Student: What are the two sequences?

The target, an HTH marR-type domain-containing protein from Sphingomonas: MFVEPRWDMLLDLYVARLKELKISVSSLCVAANIPTTTALRHIAELVQHGEIKRTPDPTDQRRAFLDLSDHTFARMNDWIDHCL

The starting design, a 91-residue minibinder: HKSMSERFRERSEREMKEIRELLRELKEEDPSISDEQVRQNEETAALKYESYERIIEKAEKNGKELPPDVQRSIANLGEKQKEQIRKALAQ

Predicted starting complex, target first:
């Protein structure tokens, strides 16, 4: 479970949300510890499937932020409370 | 004595100091490395440690042991973060 790159990304976003931190696409790619092109592909898939949301930075259009969808955040809470 | 969570927090503080020192040294050696790159790498490393701290705290609260593959990832975390930083800032 925790060795899958997508799960690692969701966990990072989960913790960032708890801390009220905004995480950019580039920052999540750096944190992922996998090739950047692979990380970007996973991010695109997560956005497409509605698990995370991408929001442009209103102050810098070259940058986008990532956050869990509310549904995914709730599922992460349930998993952490139940399975750990 | 100290709980697993307390020991990991102490380890995290120590290893984040090492990471900040590494970032300082790399920027001194290569001035083309921007302050933004330094900040981003520090923040993503900190986020990774806090992610594992959350998992460890929850497992400890529930009296569960972490899976072996998670334990290995935690054991290697500091060296993996430093290696990632060196690769990310290499020319």
């Amino acid at each position: 479970m925790f060795v899958e790159p997508r799960w690692d990304m969701l966990l990072d976003l989960y913790v960032a949300r708890l801390k009220e931190l905004k995480i950019s696409v580039s920052s999540l790619c750096v944190a992922a510890n996998i090739p950047t092109t692979t990380a970007l592909r996973h991010i695109a898939e997560l956005v497409q499937h509605g698990e995370i949301k991408r929001t442009p930075d209103p102050t810098d259009q070259r940058r986008a932020f990532l956050d869990l969808s509310d549904h995914t955040f709730a599922r992460m809470n349930d998993w952490i409370d139940h399975c750990l | 004595h100290k709980s697993m969570s307390e020991r990991f927090r102490e380890r995290s503080e120590r290893e984040m100091k090492e990471i900040r020192e590494l970032l300082r040294e790399l920027k001194e050696e290569d001035p083309s490395i921007s302050d933004e790159q330094v900040r981003q790498n520090e923040e993503t490393a900190a986020l990774k440690y806090e992610s594992y701290e959350r998992i460890i705290e929850k497992a400890e609260k529930n009296g569960k042991e972490l899976p072996p593959d998670v334990q290995r990832s935690i054991a290697n975390l500091g060296e993996k973060q430093k290696e990632q930083i060196r690769k990310a800032l290499a020319q």

Where do they meet?

Tutor: The binder's second helix lies across a mostly helical target surface, including acidic D8 and D12 and nonpolar L11, V15, V30 and A31. Its third helix reaches the target's F2 and V3. All structures and rankings here are computed, so any statement about binding is a prediction, not a measurement.

Student: What does the binder substitution Q81R do?

Tutor: It ranks higher than the start and becomes the reference, our running best. In helix 3, Q81 has no steady contact. The longer arginine packs against target A31 and hydrogen-bonds to the backbone of V30 and A31, which plausibly helps.

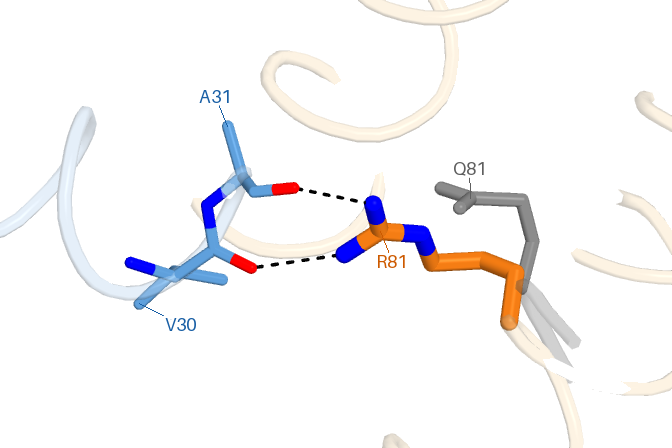
Q81R beside target V30 and A31, with the old side chain gray, the new one orange and target residues blue. Only one of the repeated predictions is pictured each time, with dashes for its possible hydrogen bonds; some don't hold up in repeat predictions, and the text doesn't count them.

Student: And T44G, in helix 2?

Tutor: That ranks far higher and is carried forward. Threonine rests on target S27, V30 and A31, while glycine hardly grazes them. Binder Q40 loses its hydrogen bonds, but K48 gains one to target D8's backbone and Y52 packs on target L11. Removing the side chain may let the helix settle better.

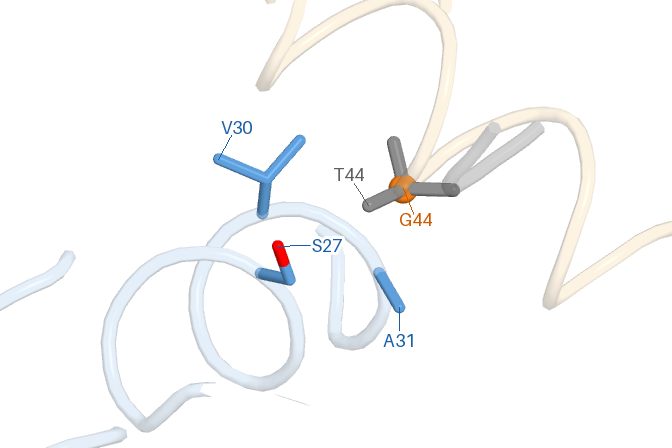
T44G with target S27, V30 and A31.

Student: What about R81W?

Tutor: It ranks far lower. Tryptophan packs against target V30, A31 and N33 without arginine's backbone hydrogen bonds, and binder S73 leaves target V3. Which change matters is unclear.

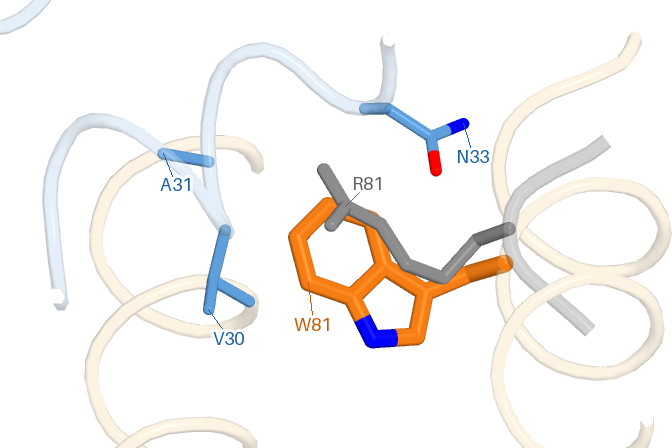
R81W with target V30, A31 and N33.

Student: How does K64R fare, in the binder's loop?

Tutor: It ranks about level, so the reference stays. Both side chains lie against target L84, and losing lysine's hydrogen bond to the target's H82 backbone appears to cost little.

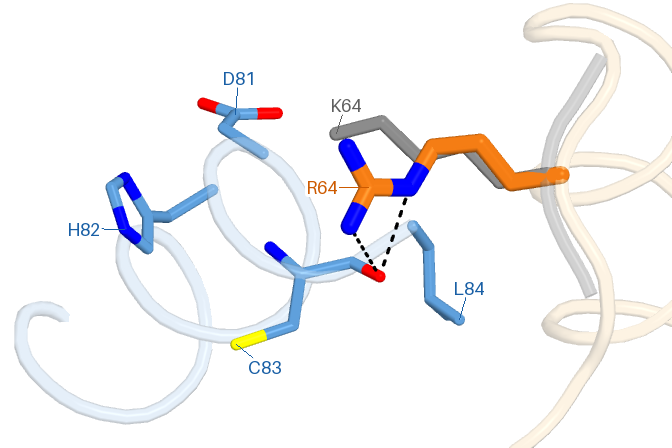
K64R with target D81, H82, C83 and L84.

Student: What happens with Y52F?

Tutor: The design ranks far lower. This helix 2 tyrosine hydrogen-bonds to target D8 and packs on L11, whereas phenylalanine keeps no steady contact. The hydroxyl, their only difference, probably holds the ring in place.

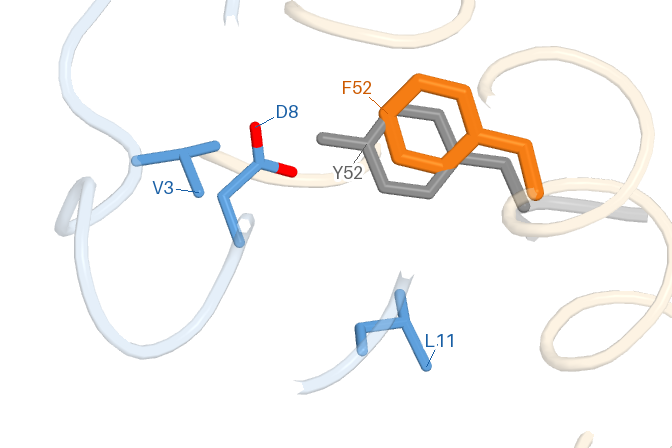
Y52F with target V3, D8 and L11.

Student: And R81T?

Tutor: The ranking is essentially unchanged, and arginine stays. Threonine gives up the target's V30 and A31 backbone but hydrogen-bonds to N33, while binder E36 gains a salt bridge to target R63. These gains may offset the losses.

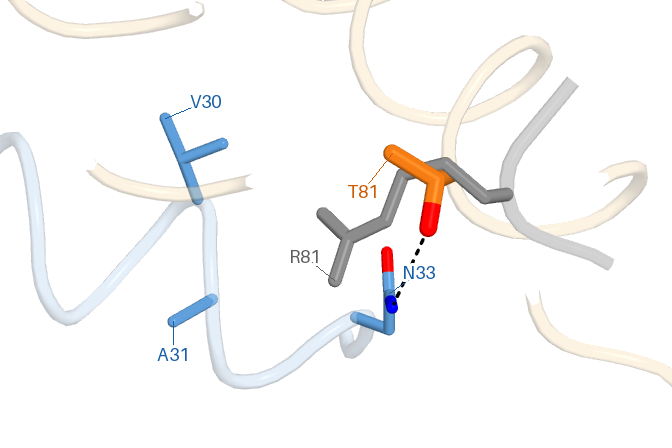
R81T with target V30, A31 and N33.

Student: What about G44F, K64Q, D69M and R81Q together?

Tutor: They rank far lower, with no reliable bound arrangement. In the reference, binder D69 lies on target F2 and V3, and G44 faces S27, V30 and A31. A ring at 44 could crowd that surface, but no substitution can be singled out.

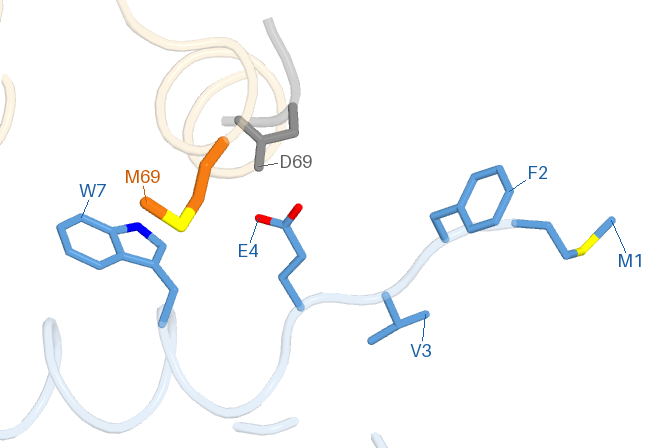
D69M with target M1, F2, V3, E4 and W7.

Student: What does Q84S do in helix 3?

Tutor: It ranks far lower. Glutamine packs against target N33, and the shorter serine hydrogen-bonds to it instead. Binder V70 and R72 also lose their packing on target W7 and M1, so the new bond may come with a poorer overall fit.

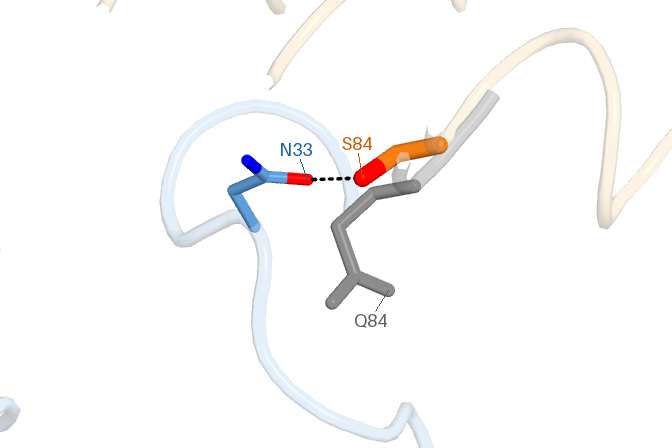
Q84S with target N33.

Student: And S51K, N62W, V70Y and Q84A?

Tutor: This set ranks far lower, and its placement is uncertain. The original residues meet target L11, D12 and V15 from position 51, L84 from 62, W7 from 70 and N33 from 84. Three grow considerably, so crowding is possible, but the cause is unresolved.

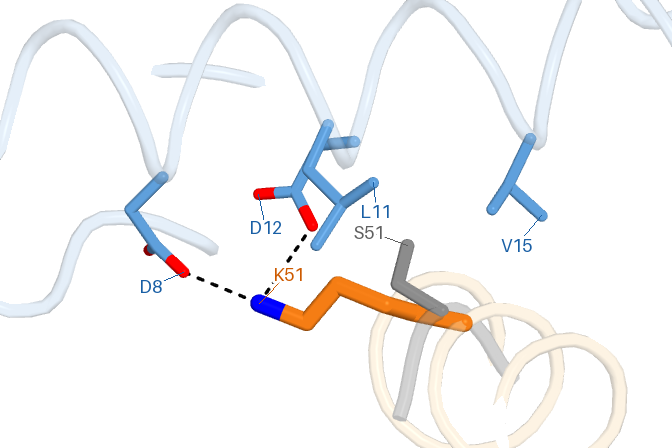
S51K with target D8, L11, D12 and V15.

Student: How about R72M?

Tutor: It ranks lower. The helix 3 arginine packs on target M1 and hydrogen-bonds to its backbone. Methionine cannot donate that bond and scarcely reaches M1. Binder S73 also releases target V3, suggesting a looser hold on the target's N-terminus.

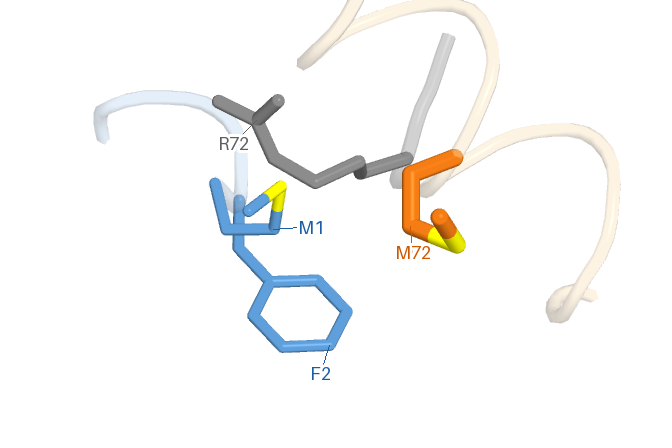
R72M with target M1 and F2.

Student: What does the charge reversal K80E do?

Tutor: It also ranks lower. Either residue only brushes target N33 from helix 3, so local contacts explain little. The target carries many acidic residues, which might disfavor added negative charge.

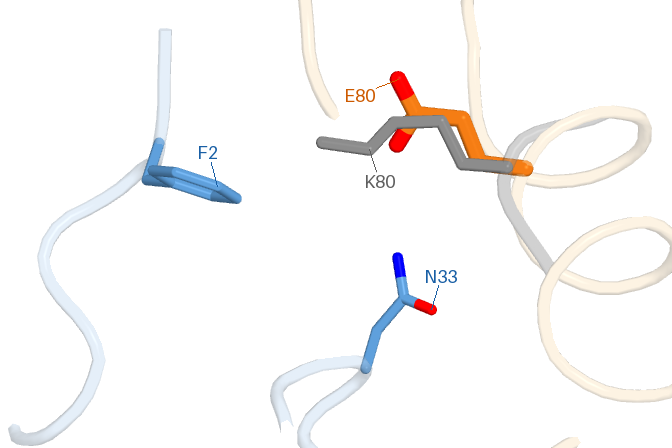
K80E with target F2 and N33.

Student: And K48Y, I55M, D69L and R81E?

Tutor: The combination ranks far lower and has no trustworthy pose. Tyrosine cannot replace K48's salt bridges to target D8 and D12, nor can glutamate donate R81's hydrogen bonds. Either could matter, as could altered packing on target L11 and L84 at position 55, or F2 and V3 at 69.

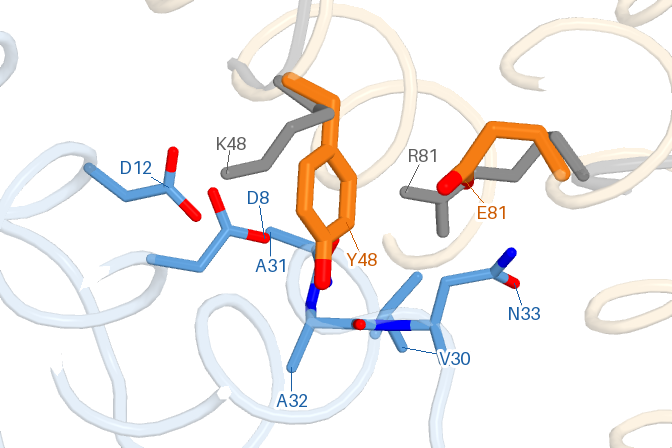
K48Y and R81E, laid onto the earlier design's pose, with target D8, D12, V30, A31, A32 and N33.

Student: What about N62Q?

Tutor: It ranks far lower. Asparagine, late in helix 2, packs on target L84 and hydrogen-bonds to its backbone. Glutamine makes only glancing contact, and binder I55 loses L84 too. The extra methylene probably misplaces the amide.

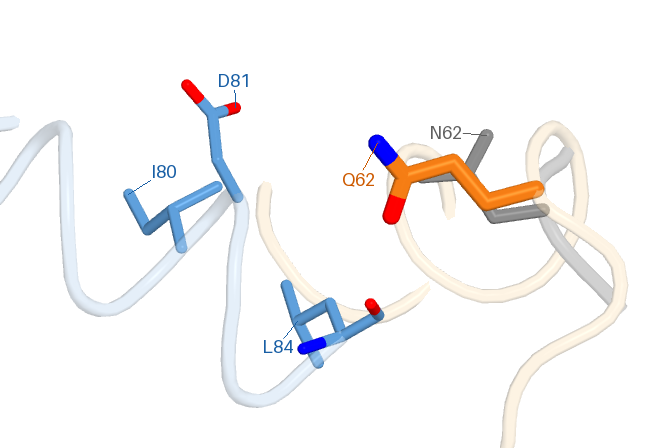
N62Q with target I80, D81 and L84.

Student: And E65D, in the loop?

Tutor: That ranks far lower, although neither residue steadily touches the target. Binder K64 loses its bond to target H82, and Y52 leaves target L11. A change in loop shape is conceivable, but direct contacts offer no explanation.

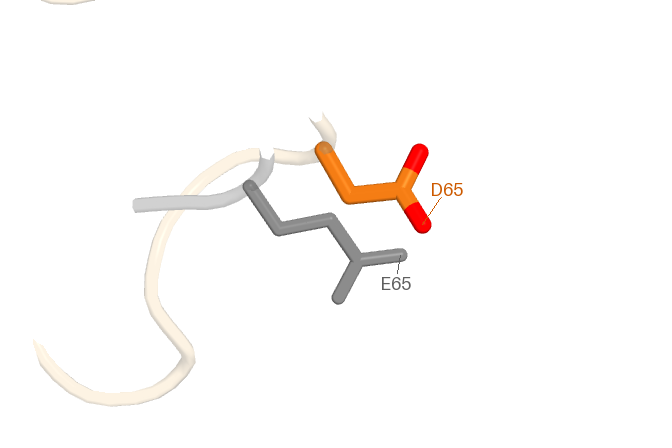
E65D, with no target residue near enough to be drawn.

Student: How does L47Y do?

Tutor: It ranks far lower, without a dependable bound pose. Leucine packs from helix 2 against target D12 and I23, where a larger, rigid ring may not fit.

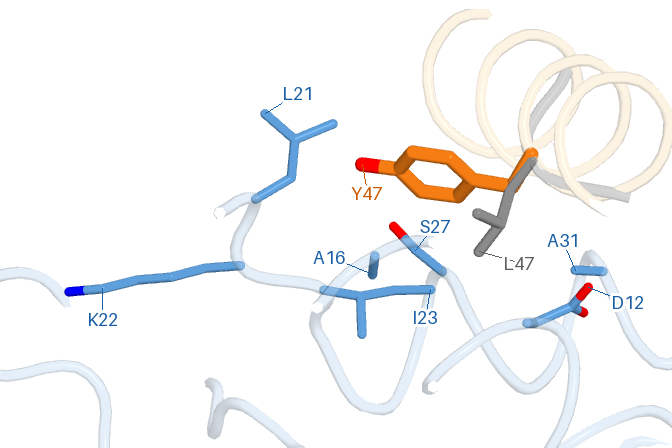
L47Y with target D12, A16, L21, K22, I23, S27 and A31.

Student: What about R54F, I55L, S73A and R81F?

Tutor: Together they rank higher and become the reference. In helix 2, R54 packs only on target V15, while F54 covers Y14, V15, L18 and I80, a largely nonpolar patch suited to a ring. L55 keeps target L11 and L84, A73 loses serine's hydrogen bond to target V3, and F81 packs on target V30, A31 and N33 without arginine's bonds. F54 is an appealing explanation, but credit belongs to the set.

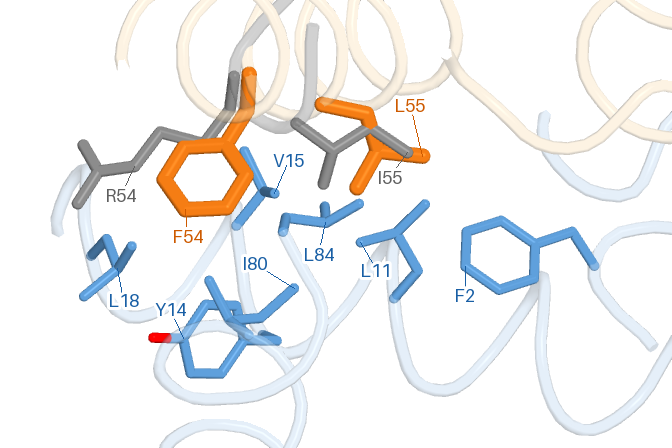
I55L and R54F with target F2, L11, Y14, V15, L18, I80 and L84.

Student: And E13R, S51I, L55I and D69G?

Tutor: They rank far lower. Position 13, in helix 1, has no steady contact either way. I51 packs on target L11, D12 and V15 but lacks serine's hydrogen bond to D12. I55 barely meets target L11, G69 leaves target V3, and binder Y52 loses target D8 and L11. Disruption around L11 may contribute, though no substitution is isolated.

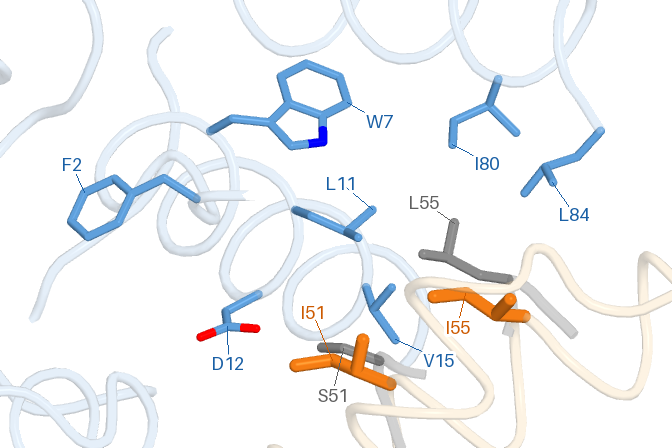
S51I and L55I with target F2, W7, L11, D12, V15, I80 and L84.

Student: What about Q40Y, N41V, G44E and K48Y?

Tutor: These rank far lower, with no convincing placement. Binder Q40 and N41 normally rest on target S26 and V30. The set also fills the space at 44 and removes K48's positive charge beside target D8 and D12. Both are plausible problems, but they cannot be separated.

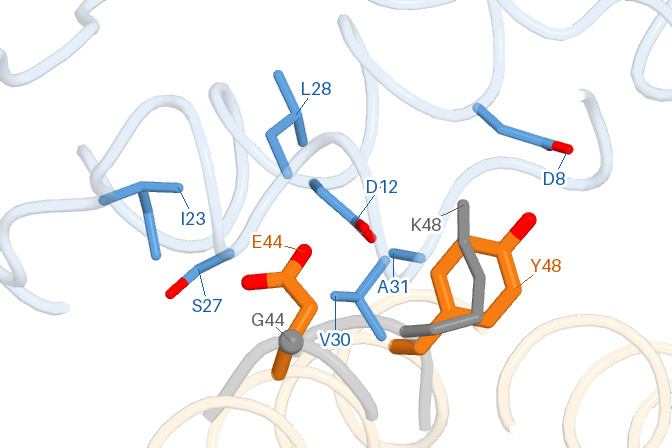
K48Y and G44E with target D8, D12, I23, S27, L28, V30 and A31.

Student: Which design is best overall?

Tutor: The one carrying T44G, R54F, I55L, S73A and F81, which replaces the earlier Q81R. It ranks far higher than the start, with a confidently predicted interface.

Its sequence: HKSMSERFRERSEREMKEIRELLRELKEEDPSISDEQVRQNEEGAALKYESYEFLIEKAEKNGKELPPDVQRAIANLGEKFKEQIRKALAQ

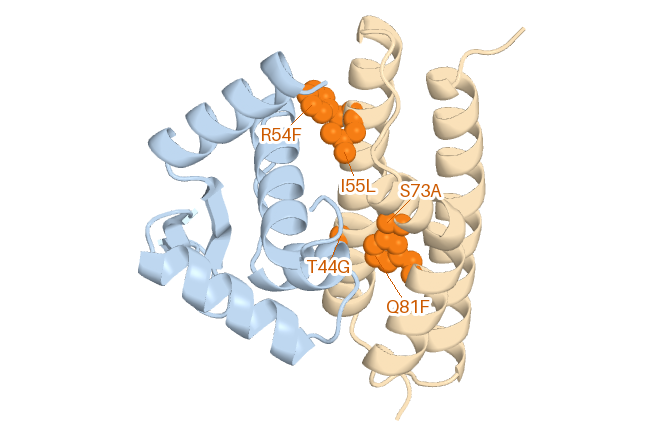
The final complex, target pale blue and binder pale orange, with side chains that differ from the start as orange spheres.

Student: So what does this target want from a binder?

Tutor: The predictions favor a close-fitting helix 2, with glycine at 44 facing target S27, V30 and A31, and leucine at 47 against target I23. Binder K48, S51 and Y52 supply a positive charge and hydroxyls to target D8 and D12, with the clearest evidence for Y52. Nonpolar F54 and L55, favored as part of a set, cover the target patch around L11, V15 and I80, while N62's short amide holds target L84.

In helix 3, the predictions favor keeping R72 and K80, and Q84 against target N33. Position 81 is less simple: arginine and threonine rank alike, and phenylalanine appears in the best design, yet tryptophan ranks far lower.

They argue against a ring at 47, losing the hydroxyl at 52, lengthening 62, shortening 65 or 84, and an acid at 80. Bulk at 44 and losing the charge at 48 also look risky, though that evidence comes from combined substitutions.